A tryptophan in a loop near the N-terminus of the target, a DUF2946 family protein from Rhodocyclaceae, offers its broad indole ring to several side chains of a 74-residue helical minibinder. Structures and binding changes alike are computed predictions, not measurements.

Target sequence: MDPSVVAAMAKWPNVPDCRGWLSLDRRGQWRLQGSPVRHGGLAEFIGRNYDCDGSGAWFMQNGPQRVWVELAAAPWVLHLGESGLMTHTGLAAGAPRAAWLVDGESLCLMCGCGLGLVDDRDLPTLFEHIRRPDGSAPGDDLDREALLEFDWHEVRLPLQRCSDAELPAIGGFRRSP

Starting binder: SRREALEEALDDYFEYYRNTVNAIRAASPGDDQDPLVMEFLVEPFLIVARHFAEKYGLYSEELLEEMRRRAEAV

Modelled complex:
């Protein structure tokens, strides 16, 4: 959170929120009523001021004004970077502590920052890290495997299964604040 | 006067808005020509400007349109 934003909140404590304006899609793209934010400085501003409240609702703090975020899936989207997994806001995600195969086709990881959806463009690479407990590669249809692990950089996690609809309860967040 | 008080509050908040827009542009100067990006901040600004005008009992469409023009000119 920028220091100037903190000062503005103290100066103007009762301004109306902005809703239905900002969203985060499944590839980590910020969107203004559906239109992608392509300006790097604006994306950085949003990401620096992105936070959640105690109810699991996520927002961008625009000075004294909360701009609530509609989440397509999860509060974080993860991309594969040069040195590991990165959030859509450019932060290192840290070591995952739990992993879910979502609807048999997507991957969510619980990281230090919170629950993150892996960008579908990185799934071919990340799925190579799904293993049977004996270390062997699974068959082509992951839904037919009884027991799988996610084996990532010396971290071995049970690969749990869930539906997309379960993600808010799993991650403790609300998609529409 | 309440009009003078409103104008001071709006000018103060507009200064914060302008500094924010300028900092965003400075962080990515190659991208500063995209008017859609700056529209990202204009409508949230107008929500607050309207709030101040209503709080002082001086809301008018003319005032809000003037504030829109100021915000868009940044």
């Amino acid at each position: 959170m920028d220091p100037s934003v903190v000062a503005a909140m103290a100066k103007w404590p009762n301004v109306p929120d902005c809703r239905g304006w900002l969203s985060l899609d499944r590839r980590g793209q910020w969107r203004l009523q559906g239109s992608p934010v392509r300006h790097g400085g604006l994306a950085e501003f949003i990401g620096r001021n992105y936070d959640c409240d105690g109810s699991g609702a996520w927002f961008m703090q625009n000075g004294p004004q909360r701009v609530w975020v509609e989440l397509a899936a999860a509060p974080w989207v993860l991309h594969l970077g040069e040195s590991g997994l990165m959030t859509h806001t450019g932060l290192a995600a840290g070591a995952p502590r739990a992993a879910w195969l979502v609807d048999g086709e997507s991957l969510c990881l619980m990281c230090g920052c919170g629950l993150g959806l892996v960008d579908d463009r990185d799934l071919p690479t990340l799925f190579e890290h799904i293993r049977r407990p004996d270390g062997s590669a699974p068959g082509d249809d992951l839904d037919r495997e009884a027991l799988l692990e996610f084996d990532w950089h010396e971290v071995r996690l049970p690969l749990q299964r869930c539906s997309d609809a379960e993600l808010p309860a799993i991650g403790g967040f609300r998609r529409s604040p | 006067s309440r009009r003078e008080a409103l104008e001071e509050a709006l000018d103060d908040y507009f200064e914060y808005y302008r500094n924010t827009v300028n900092a965003i542009r400075a962080a990515s100067p190659g991208d500063d020509q995209d008017p859609l990006v700056m529209e990202f901040l204009v409508e949230p600004f107008l929500i607050v400007a309207r709030h101040f005008a209503e709080k002082y009992g001086l809301y008018s469409e003319e005032l809000l349109e003037e504030m829109r023009r100021r915000a868009e000119a940044v």

That tryptophan is the target's Trp12, and the binder's Asp12, Tyr13, Tyr16 and Phe52 gather around it. Farther along binder helix 1, Thr20 and Ile24 meet the target's Phe45, while the following loop passes target His39 and Gly40. Binder helix 2 crosses the target's Trp21 and Leu32 and continues toward its Val15 and Pro16. Each variant is built on, and compared with, the best design so far, called the incumbent.

Asp31Gly, in the binder's loop, is predicted to leave binding about the same. The aspartate rests against target His39 and hydrogen-bonds to the backbone of Gly40, and glycine keeps neither contact. The binder's Ser28 and Gln33 form new hydrogen bonds to the target nearby, which may compensate. The starting design remains the incumbent.

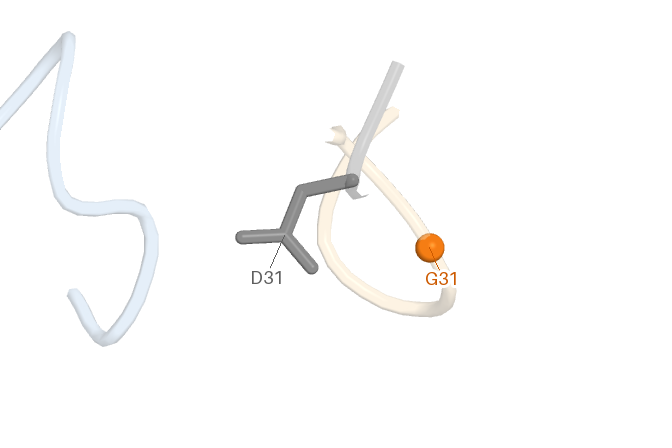
Asp31Gly, with the old binder laid onto the new pose and no target residue near enough to draw; close-ups show old side chains in gray, new ones in orange and target residues in blue. Each close-up shows one of several predicted models, with close polar atoms joined by dashes; the text goes by what most predictions agree on, which may be fewer bonds.

With Phe40His and Val48Asn together in helix 2, the binder is predicted to bind far worse. Phe40 sits among the target's Leu22, Leu32, Leu42, Ile46 and Met60, and histidine retains only Leu32 from this group, along with a backbone hydrogen bond to Trp21. Asn48 still reaches target Val15 but loses Gln65. A polar ring plausibly suits that hydrophobic pocket poorly, although either replacement could contribute, and both are dropped.

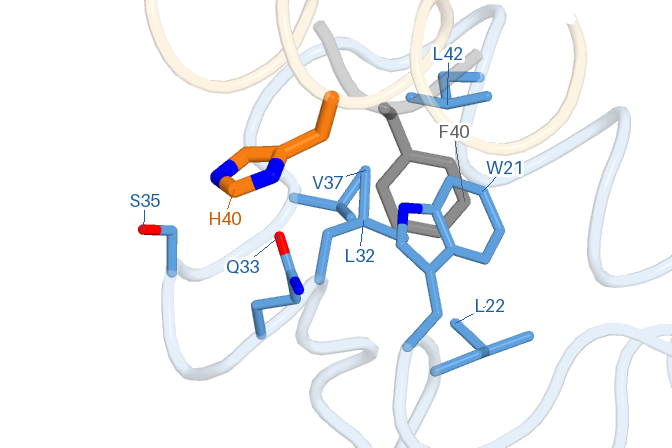
Phe40His, shown with target Trp21, Leu22, Leu32, Leu42 and neighboring residues.

Glu43Lys and Ile47Leu, also in helix 2, make no clear difference to predicted binding. Lysine lies against target Trp21 as glutamate does, suggesting that this contact depends more on the aliphatic stem than on the charge. Ile47 meets target Pro16 and Cys18, whereas leucine only grazes Pro16 and Gln65. The incumbent stays.

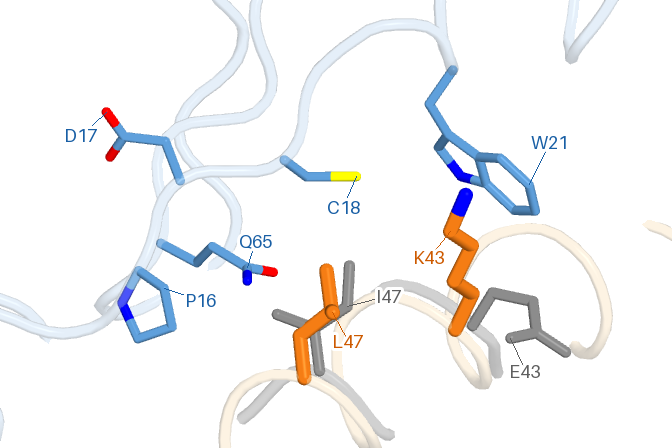
Ile47Leu and Glu43Lys beside target Pro16, Asp17, Cys18, Trp21 and Gln65.

The Asp12Met variant, altered in helix 1, is predicted to bind about as well as the incumbent. Methionine gives up the salt bridge to target Lys11 but lies against both that lysine and Trp12, and the binder's Tyr16 gains a hydrogen bond to target Asn62. These contacts may offset the lost charge pair. Asp12 is retained.

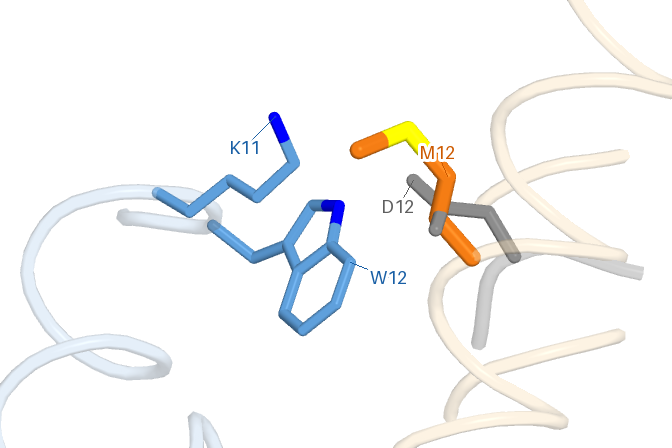
Asp12Met next to target Lys11 and Trp12.

For Asp32Ser, in the loop, the prediction is again essentially unchanged. The aspartate only brushes target His39 and serine makes no lasting contact, so there is little to lose. The neighboring binder residue Gln33 picks up backbone hydrogen bonds from target Arg38 and His39 with no evident net benefit, and the replacement is not kept.

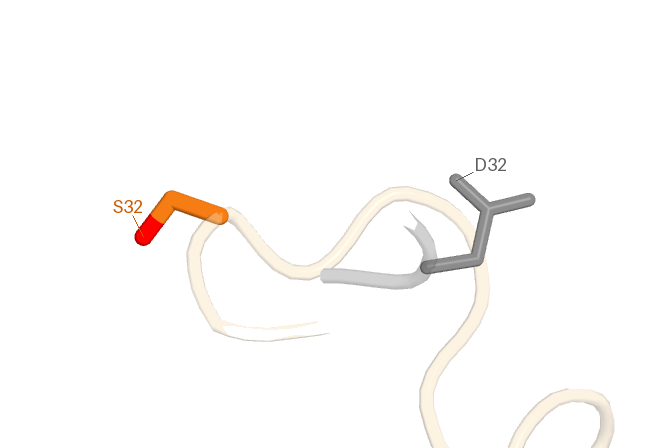
Asp32Ser, with the old binder laid onto the new pose and no target residue close enough to draw.

Glu43Ala with Val48Ala trims helix 2 and leaves predicted binding roughly level. Ala43 still touches target Trp21, while Ala48 has only a faint hold on Val15 and Gln65, both of which valine contacts. The binder's Tyr13 gains a hydrogen bond to Gln65, perhaps making up the difference. Neither alanine is carried forward.

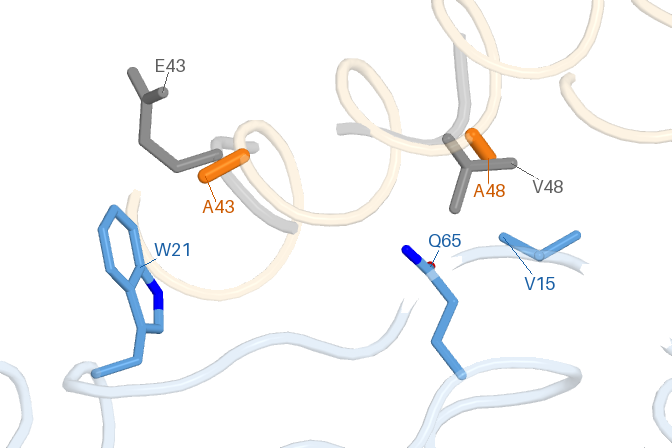
Val48Ala and Glu43Ala with target Val15, Trp21 and Gln65.

Tyr17Phe, in helix 1, is predicted to bind better. Neither ring makes a persistent contact with the target, so the contacts do not explain the gain. Removing the hydroxyl might help the binder's own helices fit together, but that is conjecture. This variant becomes the incumbent.

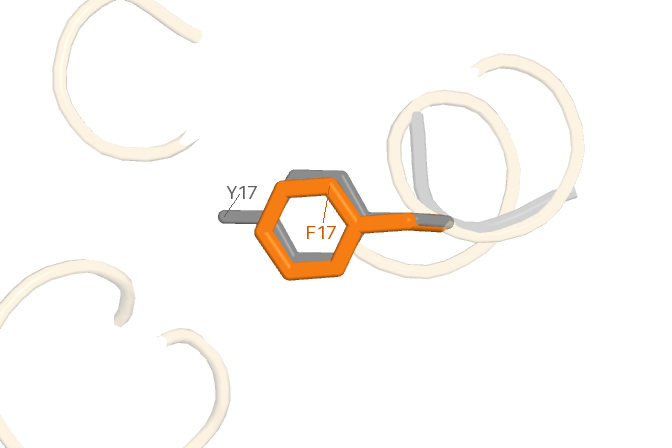
Tyr17Phe, with no target residue near enough to draw.

Combining Ser28Met in the loop with Phe40Val in helix 2 gives a variant predicted to bind far worse. Methionine extends the serine's contact with target Gly40 to His39 and Gly41. Valine still touches target Trp21, Leu32 and Leu42, but loses Leu22, Ile46, Met60 and the backbone hydrogen bond to Trp21. Valine is hydrophobic, so this result and the histidine one together suggest that the pocket needs bulk as well as nonpolar character. Neither variant isolates position 40, however. The incumbent is unchanged.

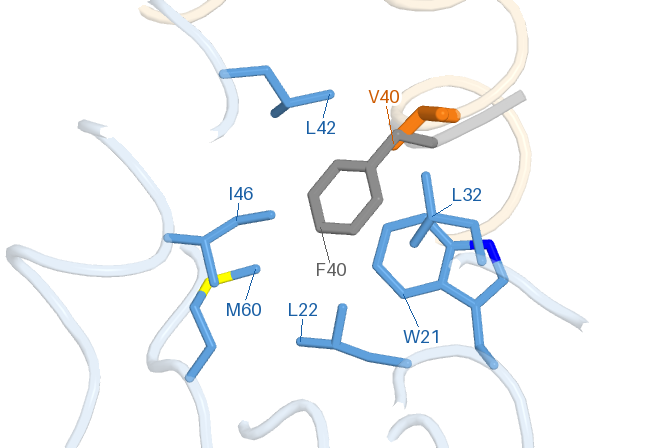
Phe40Val among target Trp21, Leu22, Leu32, Leu42, Ile46 and Met60.

Ala27Pro, at the end of helix 1, is predicted to bind worse. Alanine skims target Gly41, and proline adds only a marginal touch on Glu44. Elsewhere, the binder's Asp31 loses its hydrogen bond to target Gly40, and its Phe40 loses both the Trp21 hydrogen bond and the Leu22 contact. Proline lacks the amide hydrogen that a helix needs, so it may distort this last turn and shift what follows. Ala27 stays.

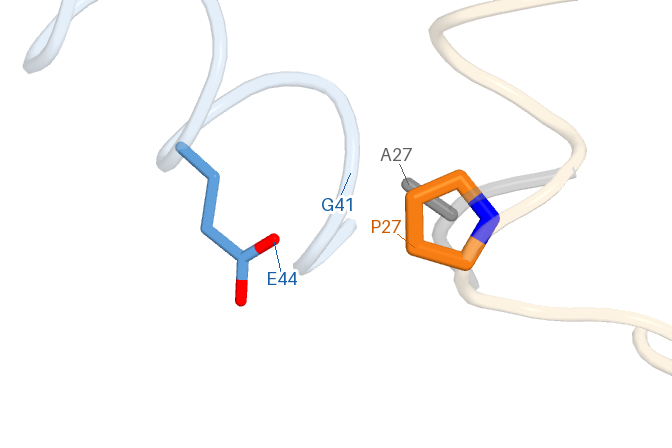
Ala27Pro near target Gly41 and Glu44.

Predicted binding holds about steady with His51Tyr in helix 2. Both rings lie against target Val15 and Pro16, and either can offer the flat face that a proline ring often favors. The larger tyrosine finds no new partner, and the incumbent keeps its histidine.

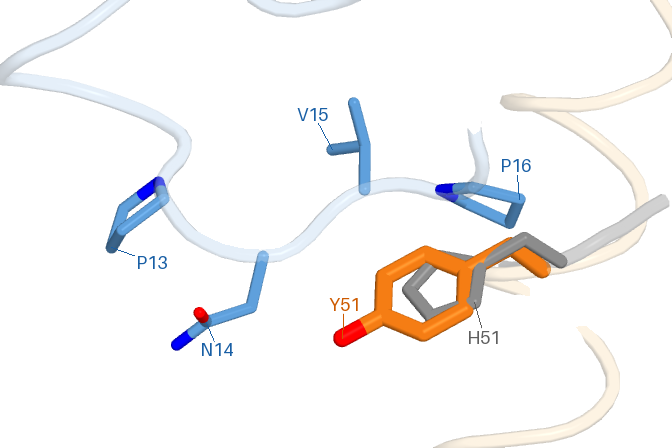
His51Tyr alongside target Pro13, Asn14, Val15 and Pro16.

Val48Ala, this time alone, is predicted to bind much like the incumbent. As before, contact with target Val15 and Gln65 fades and the binder's Tyr13 gains a hydrogen bond to Gln65. The valine's bulk therefore seems dispensable, though this does not show how the polar asparagine would fare alone. Val48 remains.

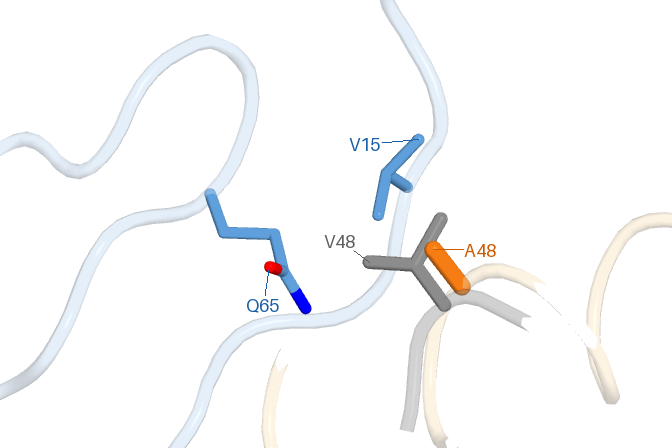
Val48Ala facing target Val15 and Gln65.

Tyr16Asn, in helix 1, has no appreciable effect on predicted binding. Tyrosine spans target Ala8, Trp12 and Gly63, while asparagine reaches only Trp12. The binder's Gln33 gains contact with target Arg38 and His39, but the contacts do not fully explain why losing so large a ring costs so little. The replacement is set aside.

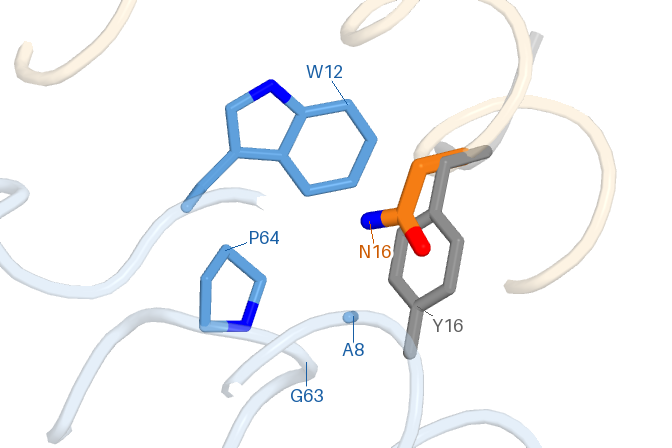
Tyr16Asn with target Ala8, Trp12, Gly63 and Pro64.

Tyr13Phe in helix 1, paired with Ser28Pro in the loop, is predicted to bind worse. Phenylalanine preserves the tyrosine's contacts with target Trp12 and Pro64, whereas proline loses the serine's contact with Gly40. Hydrogen bonds from the binder's Asp31, Phe40 and Pro44 also disappear. A constrained backbone is a plausible cause, given the Ala27Pro result, but the missing hydroxyl cannot be ruled out. Neither replacement is adopted.

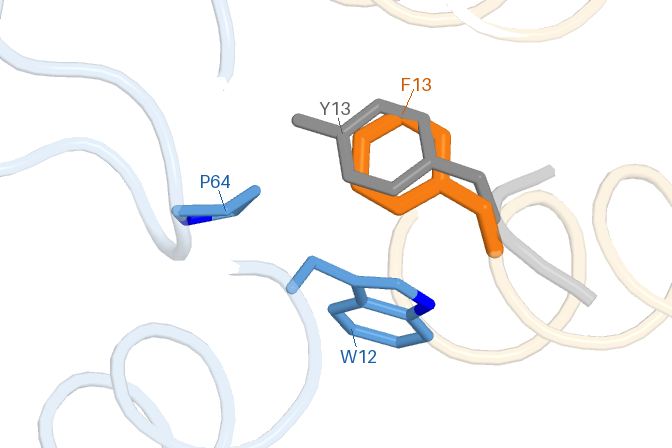
Tyr13Phe against target Trp12 and Pro64.

Glu8Ala and Ala9Glu exchange neighboring residues in helix 1, and the variant is predicted to bind better. Position 8 stays clear of the target either way, but Glu9 reaches target Trp12, which the alanine does not. In the loop, the binder's Gln33 gains hydrogen bonds to the backbone of target Arg38 and His39 as Asp31 loses its bond to Gly40. Similar loop changes occur in neutral variants, so fuller coverage of Trp12 is the likelier reason, though the two replacements are not tested apart. Both enter the incumbent.

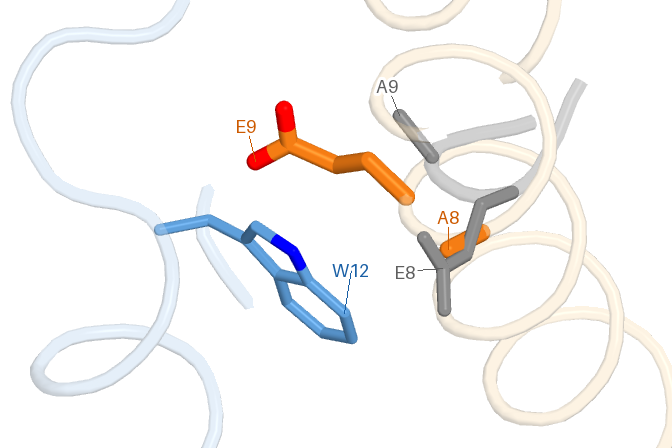
Ala9Glu and Glu8Ala, shown with target Trp12.

With Pro44Ala, in the middle of helix 2, the design is predicted to bind better. Alanine gives up the proline's contact with target Trp21 but keeps the backbone hydrogen bond to Gln65, and the binder's Leu36 now meets Trp21. In the loop, Ser28 and Asp31 regain their contacts with target Gly40, while Gln33 lets go of Arg38 and His39. Removing a mid-helix proline probably permits a more regular helix that sits better on the target. The replacement is kept.

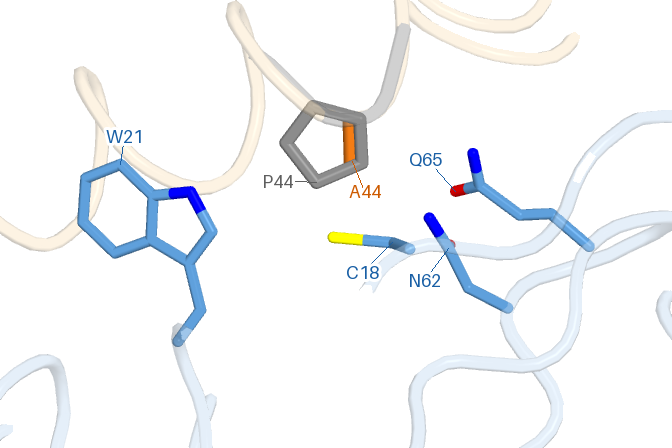
Pro44Ala with target Cys18, Trp21, Asn62 and Gln65.

The best design overall carries Glu8Ala, Ala9Glu, Tyr17Phe and Pro44Ala. It is predicted to bind far better than the starting binder, and its interface is modelled with confidence.

Final binder: SRREALEAELDDYFEYFRNTVNAIRAASPGDDQDPLVMEFLVEAFLIVARHFAEKYGLYSEELLEEMRRRAEAV

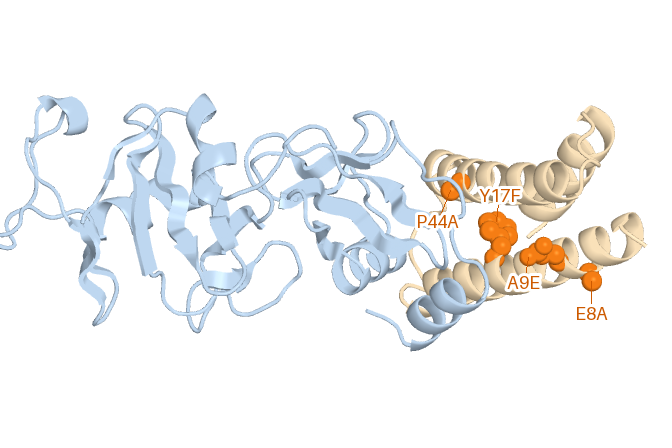
The whole final complex, with the target in pale blue, the binder in pale orange and side chains that differ from the start as orange spheres.

For this target, the predictions favor a large hydrophobic ring at binder position 40, which in the final design lies against target Trp21, Leu32, Met60 and Val67. Both variants that put a smaller or more polar residue there are predicted to bind far worse, though each carries a second replacement. The favored design also surrounds target Trp12 with Glu9, Asp12, Tyr13, Tyr16 and Phe52, and covers target Phe45 with Thr20 and Ile24, a pair that remains untested. Within the binder, the predictions prefer phenylalanine to tyrosine at 17 and alanine to proline at 44. They disfavor proline at 27, and possibly at 28. Positions 12, 16, 31, 32, 43, 47, 48 and 51 tolerate at least one alternative each, so neither the salt bridge to target Lys11 nor any one hydrogen bond from the loop appears essential.